# Mutating a nanobody against a Bradyrhizobium DUF4760 protein

The target is a DUF4760 domain-containing protein from Bradyrhizobium.

Target sequence: MAVDFGNVPQWITVGIAAMAGWLAYTSLQSQRVIARRRAAFDMFLKTETDEKMLTAFDKFHAGIQAMRKASSVEAFCISEDKETREHYFCIRKYLNIHELIAVGLREEVLDADVVYFYWGDTLTNHYSDAKPVLDFLAKREKNKYTYADLHELNAKWVARKAKATG

Starting nanobody, numbered sequentially along the chain: EVQLVESGGGLVKPGGSLRLSCAASGFTFSKLKMAWFRQAPGKEREFVSAIFPDGEIYYADSVKGRFTISRDNAKNSLYLQMNSLRAEDTAVYYCAALVTRYDKPPRLYWGQGTLVTVSS

Structure prediction before any mutation:
């Protein structure tokens, strides 16, 4: 005996779908709170073994060393030498990753306490090392929104660290 | 090699107190960021409190004013004093140690956990 959906009023079918959507929405909201804390854990636990993240750390460090050996920060940032340009872009790529983390915190996709515990020292230390590049970009660019969330997050965390010691 | 061992869990009535301990070995303990996490049955592991090498302390809002984290670097030990315990504090409590490295991502180490049950 086949089920005859033609006899079911369309408003009943729509009502069932709306109720299912609402139940999925409320379940998704609850899961988003739990997932936010889990996502921060899983993301940072994975950073130790993720080859792309390990490479990003290594290349960032090498890039900072190359920047410090250059005649000036400007010469480093605008160089046409292929090796020097690769170092510069590796620093930019690393900064881009941290801008995304900062956006994730501003948008409350990531748990702030877990991220600070894991990454507070990493972000503030590497921001400090990369500050000459960040300052160069801020002076050169007319649009000051480049790395805006990263700048704000670093300032917030530096102040947080200073308050803890004060 | 490296090891974190929690102790001090048990059964306690609401309003009661417990003191958790975590013994660390295989680390340079004084340089570690240390934390407590907990996991209630059927729920995700959640952050409770952290203490940094420089003495900075943080608490989750749900435990602020009731729990006190401390460390004893001479004994390589981390502590959590839990007062005014509530049923919702029932969980397995985990000690965690974070090793920050400049050239590599930080690495988190966990203990085995100790059960705290708050029940009438």
């Amino acid at each position: 005996m086949a089920v005859d959906f033609g006899n079911v009023p369309q408003w009943i079918t729509v009502g069932i779908a709306a109720m299912a959507g609402w139940l999925a929405y409320t379940s998704l909201q609850s899961q988003r709170v739990i997932a936010r804390r889990r996502a921060a854990f899983d993301m940072f636990l994975k950073t130790e073994t993720d080859e792309k993240m390990l490479t990003a750390f290594d290349k960032f460090h090498a890039g900072i060393q190359a920047m410090r050996k250059a005649s000036s920060v400007e010469a480093f940032c605008i160089s046409e030498d292929k090796e020097t340009r690769e170092h510069y872009f590796c620093i930019r790529k690393y900064l881009n990753i941290h801008e995304l983390i900062a956006v994730g915190l501003r948008e409350e996709v990531l748990d702030a306490d877990v991220v600070y515990f894991y990454w507070g020292d990493t972000l503030t230390n590497h921001y400090s090392d990369a500050k000459p590049v960040l300052d160069f970009l801020a002076k050169r660019e007319k649009n000051k929104y480049t790395y805006a969330d990263l700048h704000e997050l670093n300032a917030k965390w530096v102040a947080r660290k200073a308050k803890a010691t004060g | 090699e490296v090891q974190l061992v929690e102790s001090g869990g048990g059964l306690v009535k609401p309003g009661g107190s417990l003191r958790l301990s975590c013994a660390a070995s295989g680390f340079t303990f004084s340089k570690l960021k240390m934390a407590w996490f907990r996991q209630a049955p059927g729920k995700e592991r959640e952050f409770v409190s952290a203490i940094f090498p420089d003495g900075e302390i943080y608490y989750a809002d749900s435990v602020k004013g009731r729990f006190t984290i401390s460390r004893d670097n001479a004994k390589n030990s981390l502590y959590l004093q839990m007062n005014s315990l509530r049923a919702e504090d029932t969980a397995v409590y985990y000690c965690a140690a974070l090793v920050t490295r400049y050239d590599k991502p930080p690495r988190l180490y966990w203990g085995q956990g100790t059960l705290v049950t708050v029940s009438s």

All structures and binding effects described here are computed, not measured.

## 1. L98→Y

The mutation L98→Y, in the binder's CDR3, makes predicted binding weaker. Leucine rests against target F117 and Y118, whereas the tyrosine mutant cannot be placed reliably on the target. The larger, more polar side chain may fit poorly beside these rings. The starting design remains the incumbent.

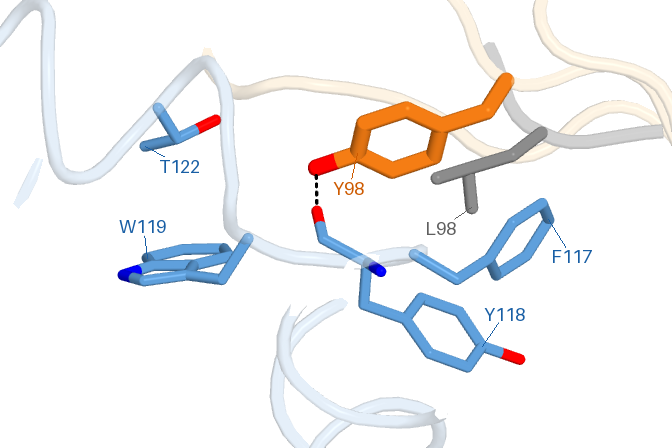
L98→Y with target F117, Y118, W119 and T122; in close-ups the old side chain is gray, the new one orange and target residues blue. Here and below, any dashes link polar atoms that lie close in one sampled model; only those that persist from model to model count as bonds in the text.

## 2. L108→Y

Predicted binding is stronger with L108→Y, further along CDR3. Leucine touches target F117 and Y118. Tyrosine keeps the Y118 contact and reaches target F44, L45 and E48, forming a hydrogen bond to the backbone of F44 while its own backbone bonds to E48. Elsewhere, binder P105 loses contact with target W119.

The gain plausibly comes from a longer side chain that offers both a ring for packing and a hydroxyl for hydrogen bonding. This mutant becomes the incumbent.

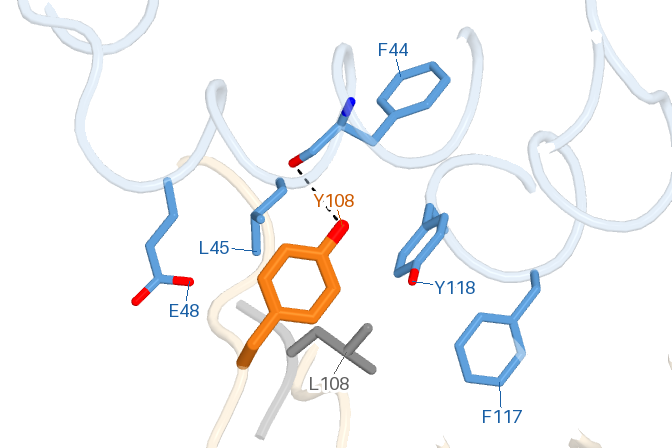
L108→Y with target F44, L45, E48, F117 and Y118.

## 3. D103→E

D103→E lengthens a CDR3 side chain by one methylene, and predicted binding is much weaker. Aspartate only grazes target F57, D58 and H61, and the glutamate mutant yields no dependable model of the complex. Such faint starting contacts do not explain so large a loss. The incumbent keeps its aspartate.

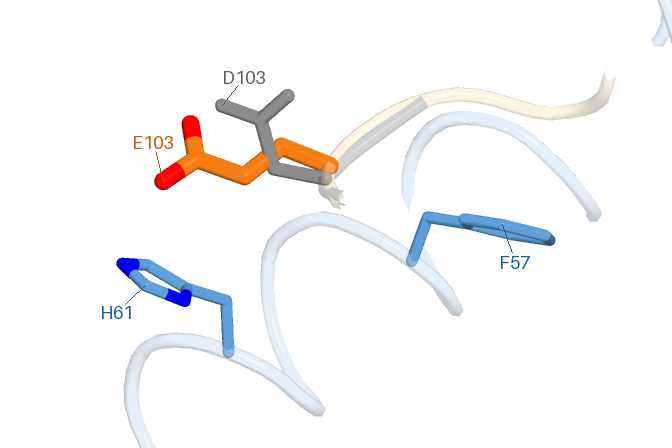
D103→E beside target F57 and H61.

## 4. Y102→S

At the neighboring CDR3 position, Y102→S gives much weaker predicted binding. Tyrosine lies against target H61, H126 and D129, with hydrogen bonds from its side chain to D129 and its backbone to H126. With serine, the binder's placement is uncertain. Serine retains a hydroxyl, but probably lacks the reach and surface that the ring provides. The mutation is dropped.

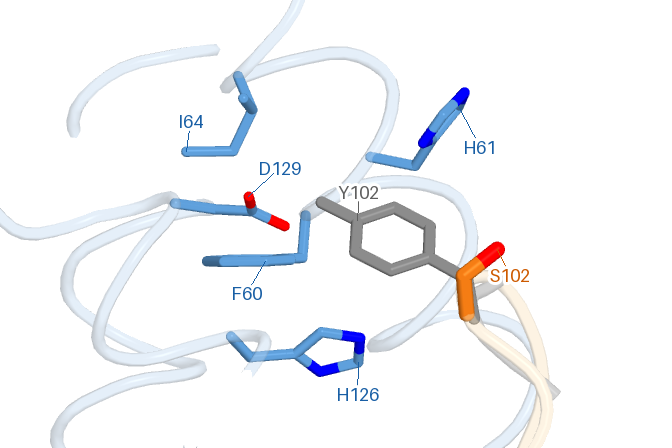
Y102→S with target F60, H61, I64, H126 and D129.

## 5. D103→W

With D103→W in CDR3, predicted binding becomes much stronger. Where aspartate skims the surface, tryptophan settles against target F60, H61 and H126 and forms a hydrogen bond to H61. An indole seems well matched to this aromatic patch, since it has a broad face and an NH donor.

The gain comes even though binder D61 loses a salt bridge to target R37 and binder Y102 loses contact with target H61. The new incumbent carries D103→W/L108→Y.

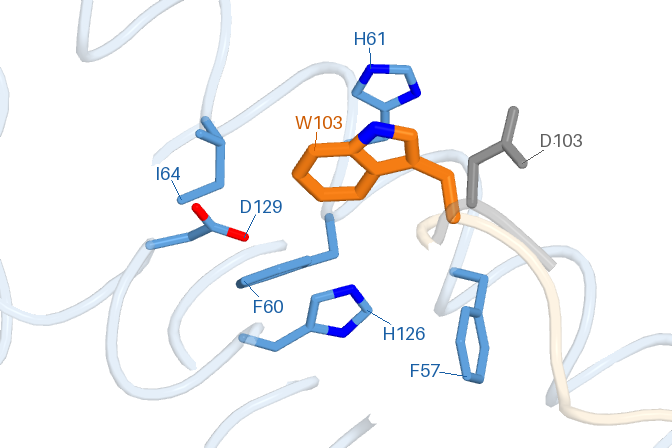
D103→W among target F57, F60, H61, I64, H126 and D129.

## 6. P105→V

The CDR3 mutant P105→V has weaker predicted binding than the incumbent. Both side chains touch target T47, E48, L54 and F57. Binder P106 trades target W119 for F57, and salt bridges appear from binder D61 to target R37 and from binder K104 to target D58.

These contacts offer no clear reason for the decline. One possibility is that proline's ring holds the loop in a useful shape. Proline stays.

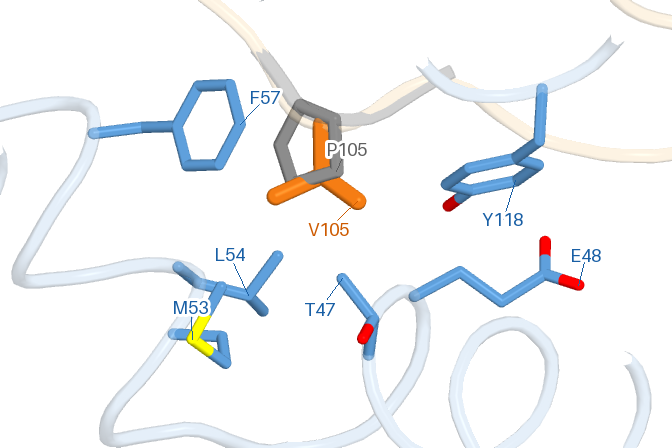
P105→V with target T47, E48, M53, L54, F57 and Y118.

## 7. W103→G

W103→G removes a CDR3 side chain altogether and leaves predicted binding much weaker. Glycine has nothing to replace the indole's packing with target F60, H61 and H126 or its hydrogen bond to H61, and no trustworthy bound arrangement emerges. Added loop flexibility may compound the loss. The incumbent is unchanged.

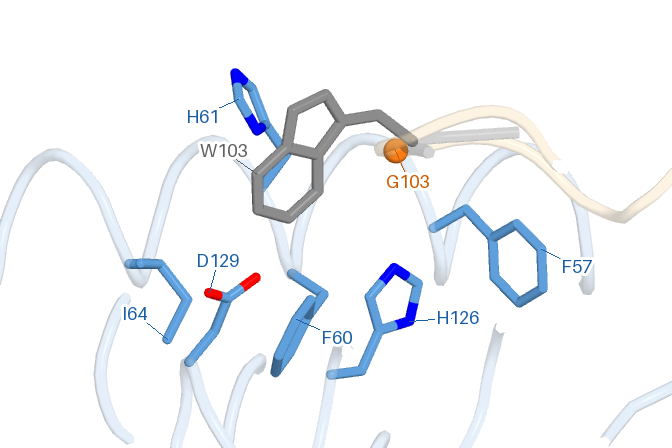
W103→G with target F60, H61, H126 and nearby residues.

## 8. Y58→I

In CDR2, Y58→I makes predicted binding stronger. Tyrosine contacts target D113 and R160 and forms a hydrogen bond to R160, while isoleucine keeps only the D113 contact. Binder P105 also loses touch with target E48.

The contacts do not account for the improvement, but they show that a modelled hydrogen bond is not always worth preserving. The incumbent now carries Y58→I/D103→W/L108→Y.

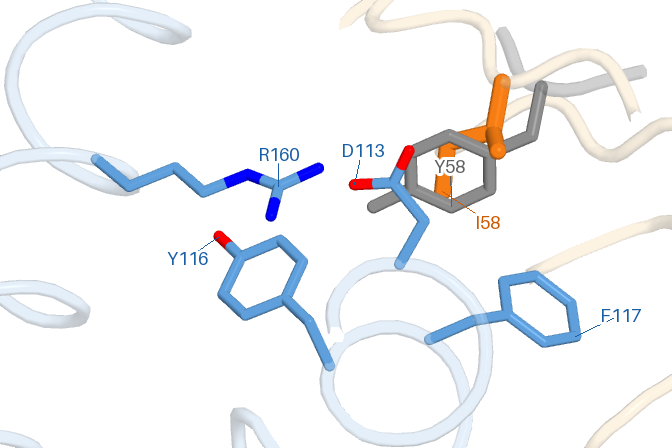
Y58→I beside target D113, Y116, F117 and R160.

## 9. P105→F

Predicted binding is much weaker after P105→F in CDR3. Proline touches target T47, L54 and F57, and phenylalanine adds target E48, M53 and W119.

Its neighbors change too. Binder Y102 loses both its packing and its backbone hydrogen bond with target H126, gaining a bond to the backbone of target N125. Binder W103 loses its hydrogen bond to target H61 and picks up contact with target D129. As with valine, removing proline may alter the loop, and here the extra bulk may also displace important residues. The mutant is set aside.

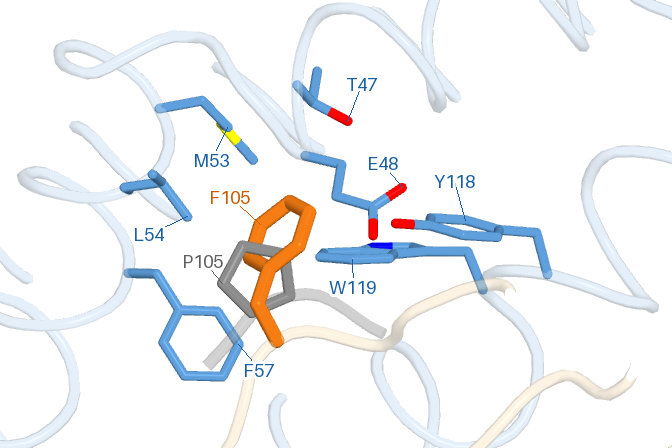
P105→F with target T47, E48, M53, L54, F57, Y118 and W119.

## 10. W103→D

W103→D restores the starting residue at this CDR3 site, with much weaker predicted binding. Tryptophan's contacts with target F60, H61 and H126 give way to glancing ones with target F57 and D58, although binder P105 regains target E48. A short carboxylate apparently cannot cover the aromatic patch. Tryptophan's advantage thus holds with isoleucine at binder position 58, and it is retained.

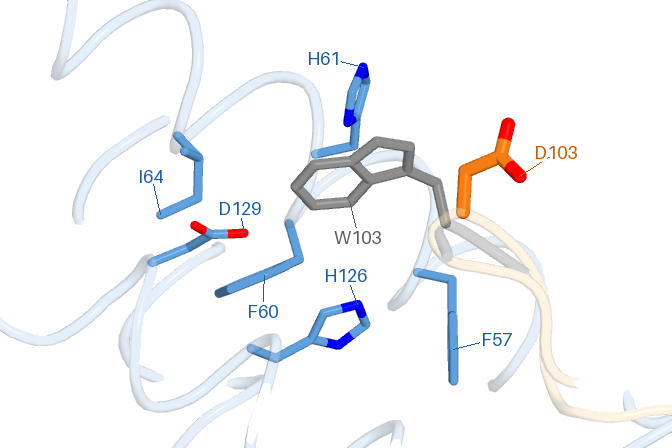
W103→D with target F57, F60, H61, I64, H126 and D129.

## 11. K33→D

Reversing a charge in CDR1 with K33→D makes predicted binding much weaker. Lysine lies along target F117, donates a hydrogen bond to its backbone and forms a salt bridge with target D121. The mutant's position on the target is unresolved, but aspartate is probably too short for these roles and could repel D121. The incumbent keeps lysine.

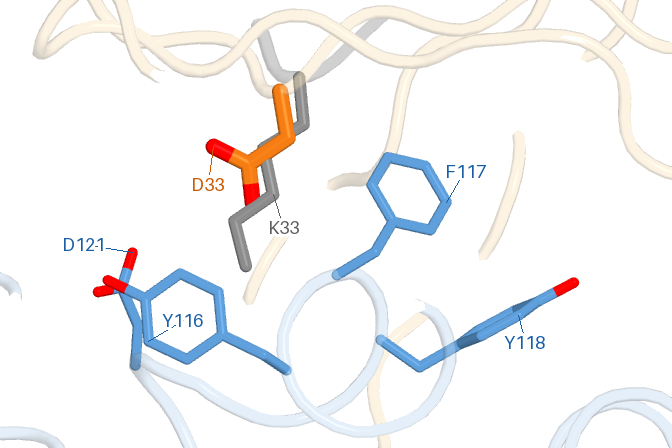
K33→D beside target Y116, F117, Y118 and D121.

## 12. W103→G

Tried again, now alongside Y58→I, the CDR3 mutation W103→G still gives much weaker predicted binding. This time the model shows glycine merely brushing target F57, D58 and H61, in place of tryptophan's hold on F60, H61 and H126.

Binder Y102 also loses its contacts with target N125 and H126, including the backbone hydrogen bond. This suggests that tryptophan helps seat its neighbor as well as making contacts of its own. The incumbent stands.

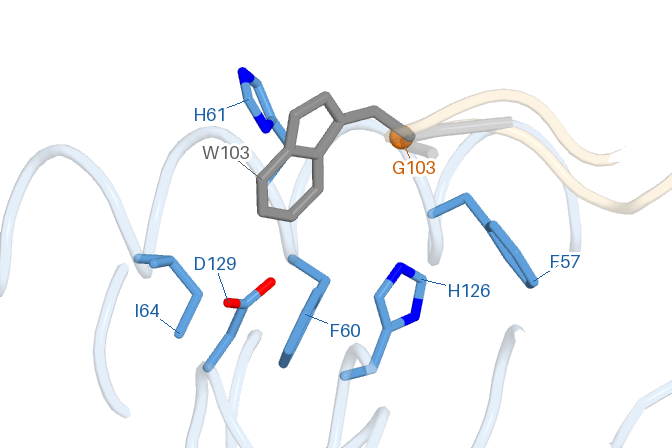
W103→G among target F57, F60, H61, I64, H126 and D129.

## 13. W103→V

Much weaker predicted binding also follows W103→V. Valine touches only target H61, giving up the hydrogen bond to it and the contacts with target F60 and H126. Binder Y102 loses target N125. Hydrophobic character alone appears insufficient at this CDR3 site, where the indole's size, flatness and NH group may all contribute. Tryptophan remains.

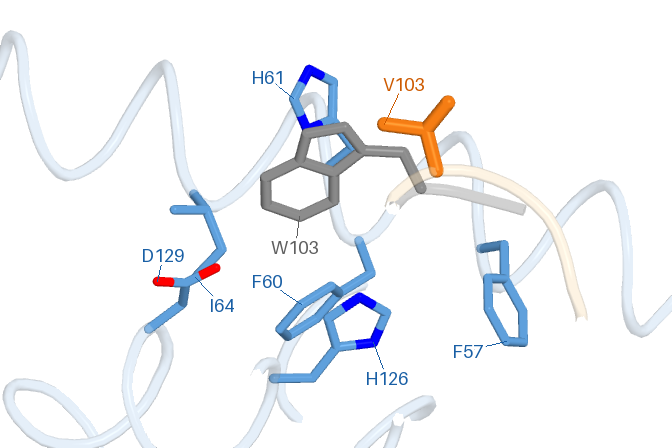
W103→V with target F60, H61, H126 and surrounding residues.

## 14. Y102→I

The CDR3 mutant Y102→I shows weaker predicted binding. Isoleucine preserves the backbone hydrogen bond to target H126, but loses tyrosine's packing against target N125, H126 and D129 and its hydrogen bond to D129. Binder Y108 also loses its backbone bond to target E48.

Together with the serine result, this suggests that neither a hydroxyl nor nonpolar bulk alone can replace tyrosine. The mutation is not kept.

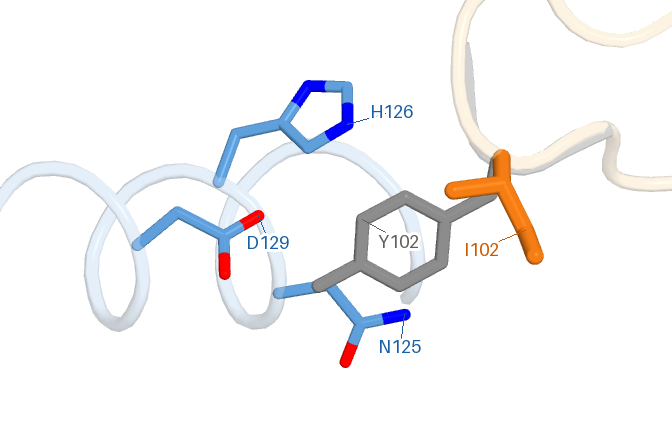
Y102→I beside target N125, H126 and D129.

## 15. T100→A

T100→A, in CDR3, leaves predicted binding essentially unchanged. Threonine makes only marginal contact with target D121, and alanine has no consistent partner. This side chain probably contributes little to the interface, and the incumbent keeps threonine.

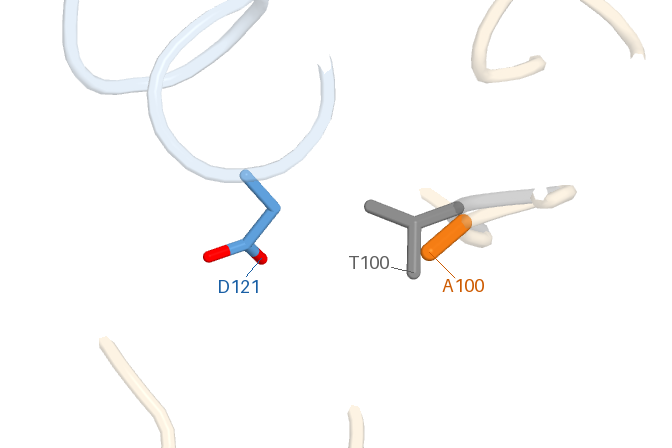
T100→A near target D121.

## What the target wants from a binder

The best design carries Y58→I/D103→W/L108→Y. Its predicted binding is much stronger than that of the starting nanobody, and its interface is modelled with confidence.

Final sequence: EVQLVESGGGLVKPGGSLRLSCAASGFTFSKLKMAWFRQAPGKEREFVSAIFPDGEIIYADSVKGRFTISRDNAKNSLYLQMNSLRAEDTAVYYCAALVTRYWKPPRYYWGQGTLVTVSS

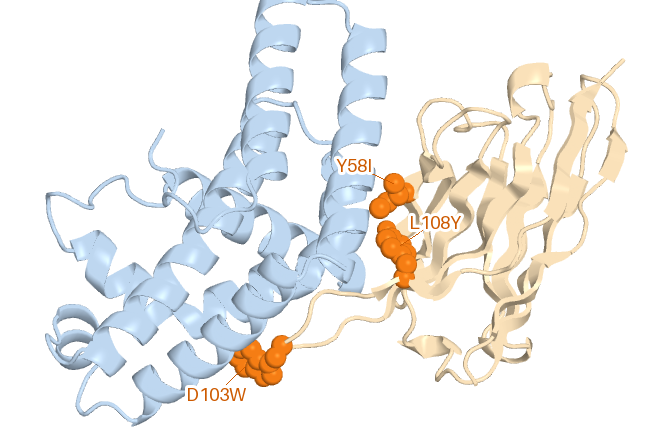
The whole final complex, with the target pale blue, the binder pale orange and side chains that differ from the start as orange spheres.

The predictions favor large aromatic CDR3 residues that can also form hydrogen bonds. Binder W103 covers target F60, H61 and H126, while binder Y102 engages target N125, H126 and D129. Tyrosine is also preferred to leucine at binder position 108. In the final model it rests on target F117 and Y118 and keeps its backbone bond to target E48, though its earlier contacts with target F44 and L45 are absent.

Around target F117, the predictions favor lysine at binder position 33, paired with target D121, and leucine over tyrosine at 98. Proline is preferred at binder position 105, against target T47, L54 and F57. Isoleucine outperforms tyrosine at binder position 58 for reasons that remain unclear, and position 100 tolerates alanine.

The computed results argue against small or acidic residues at binder position 103, serine or isoleucine at 102, aspartate at 33, and valine or phenylalanine at 105, even when the replacement touches more of the target.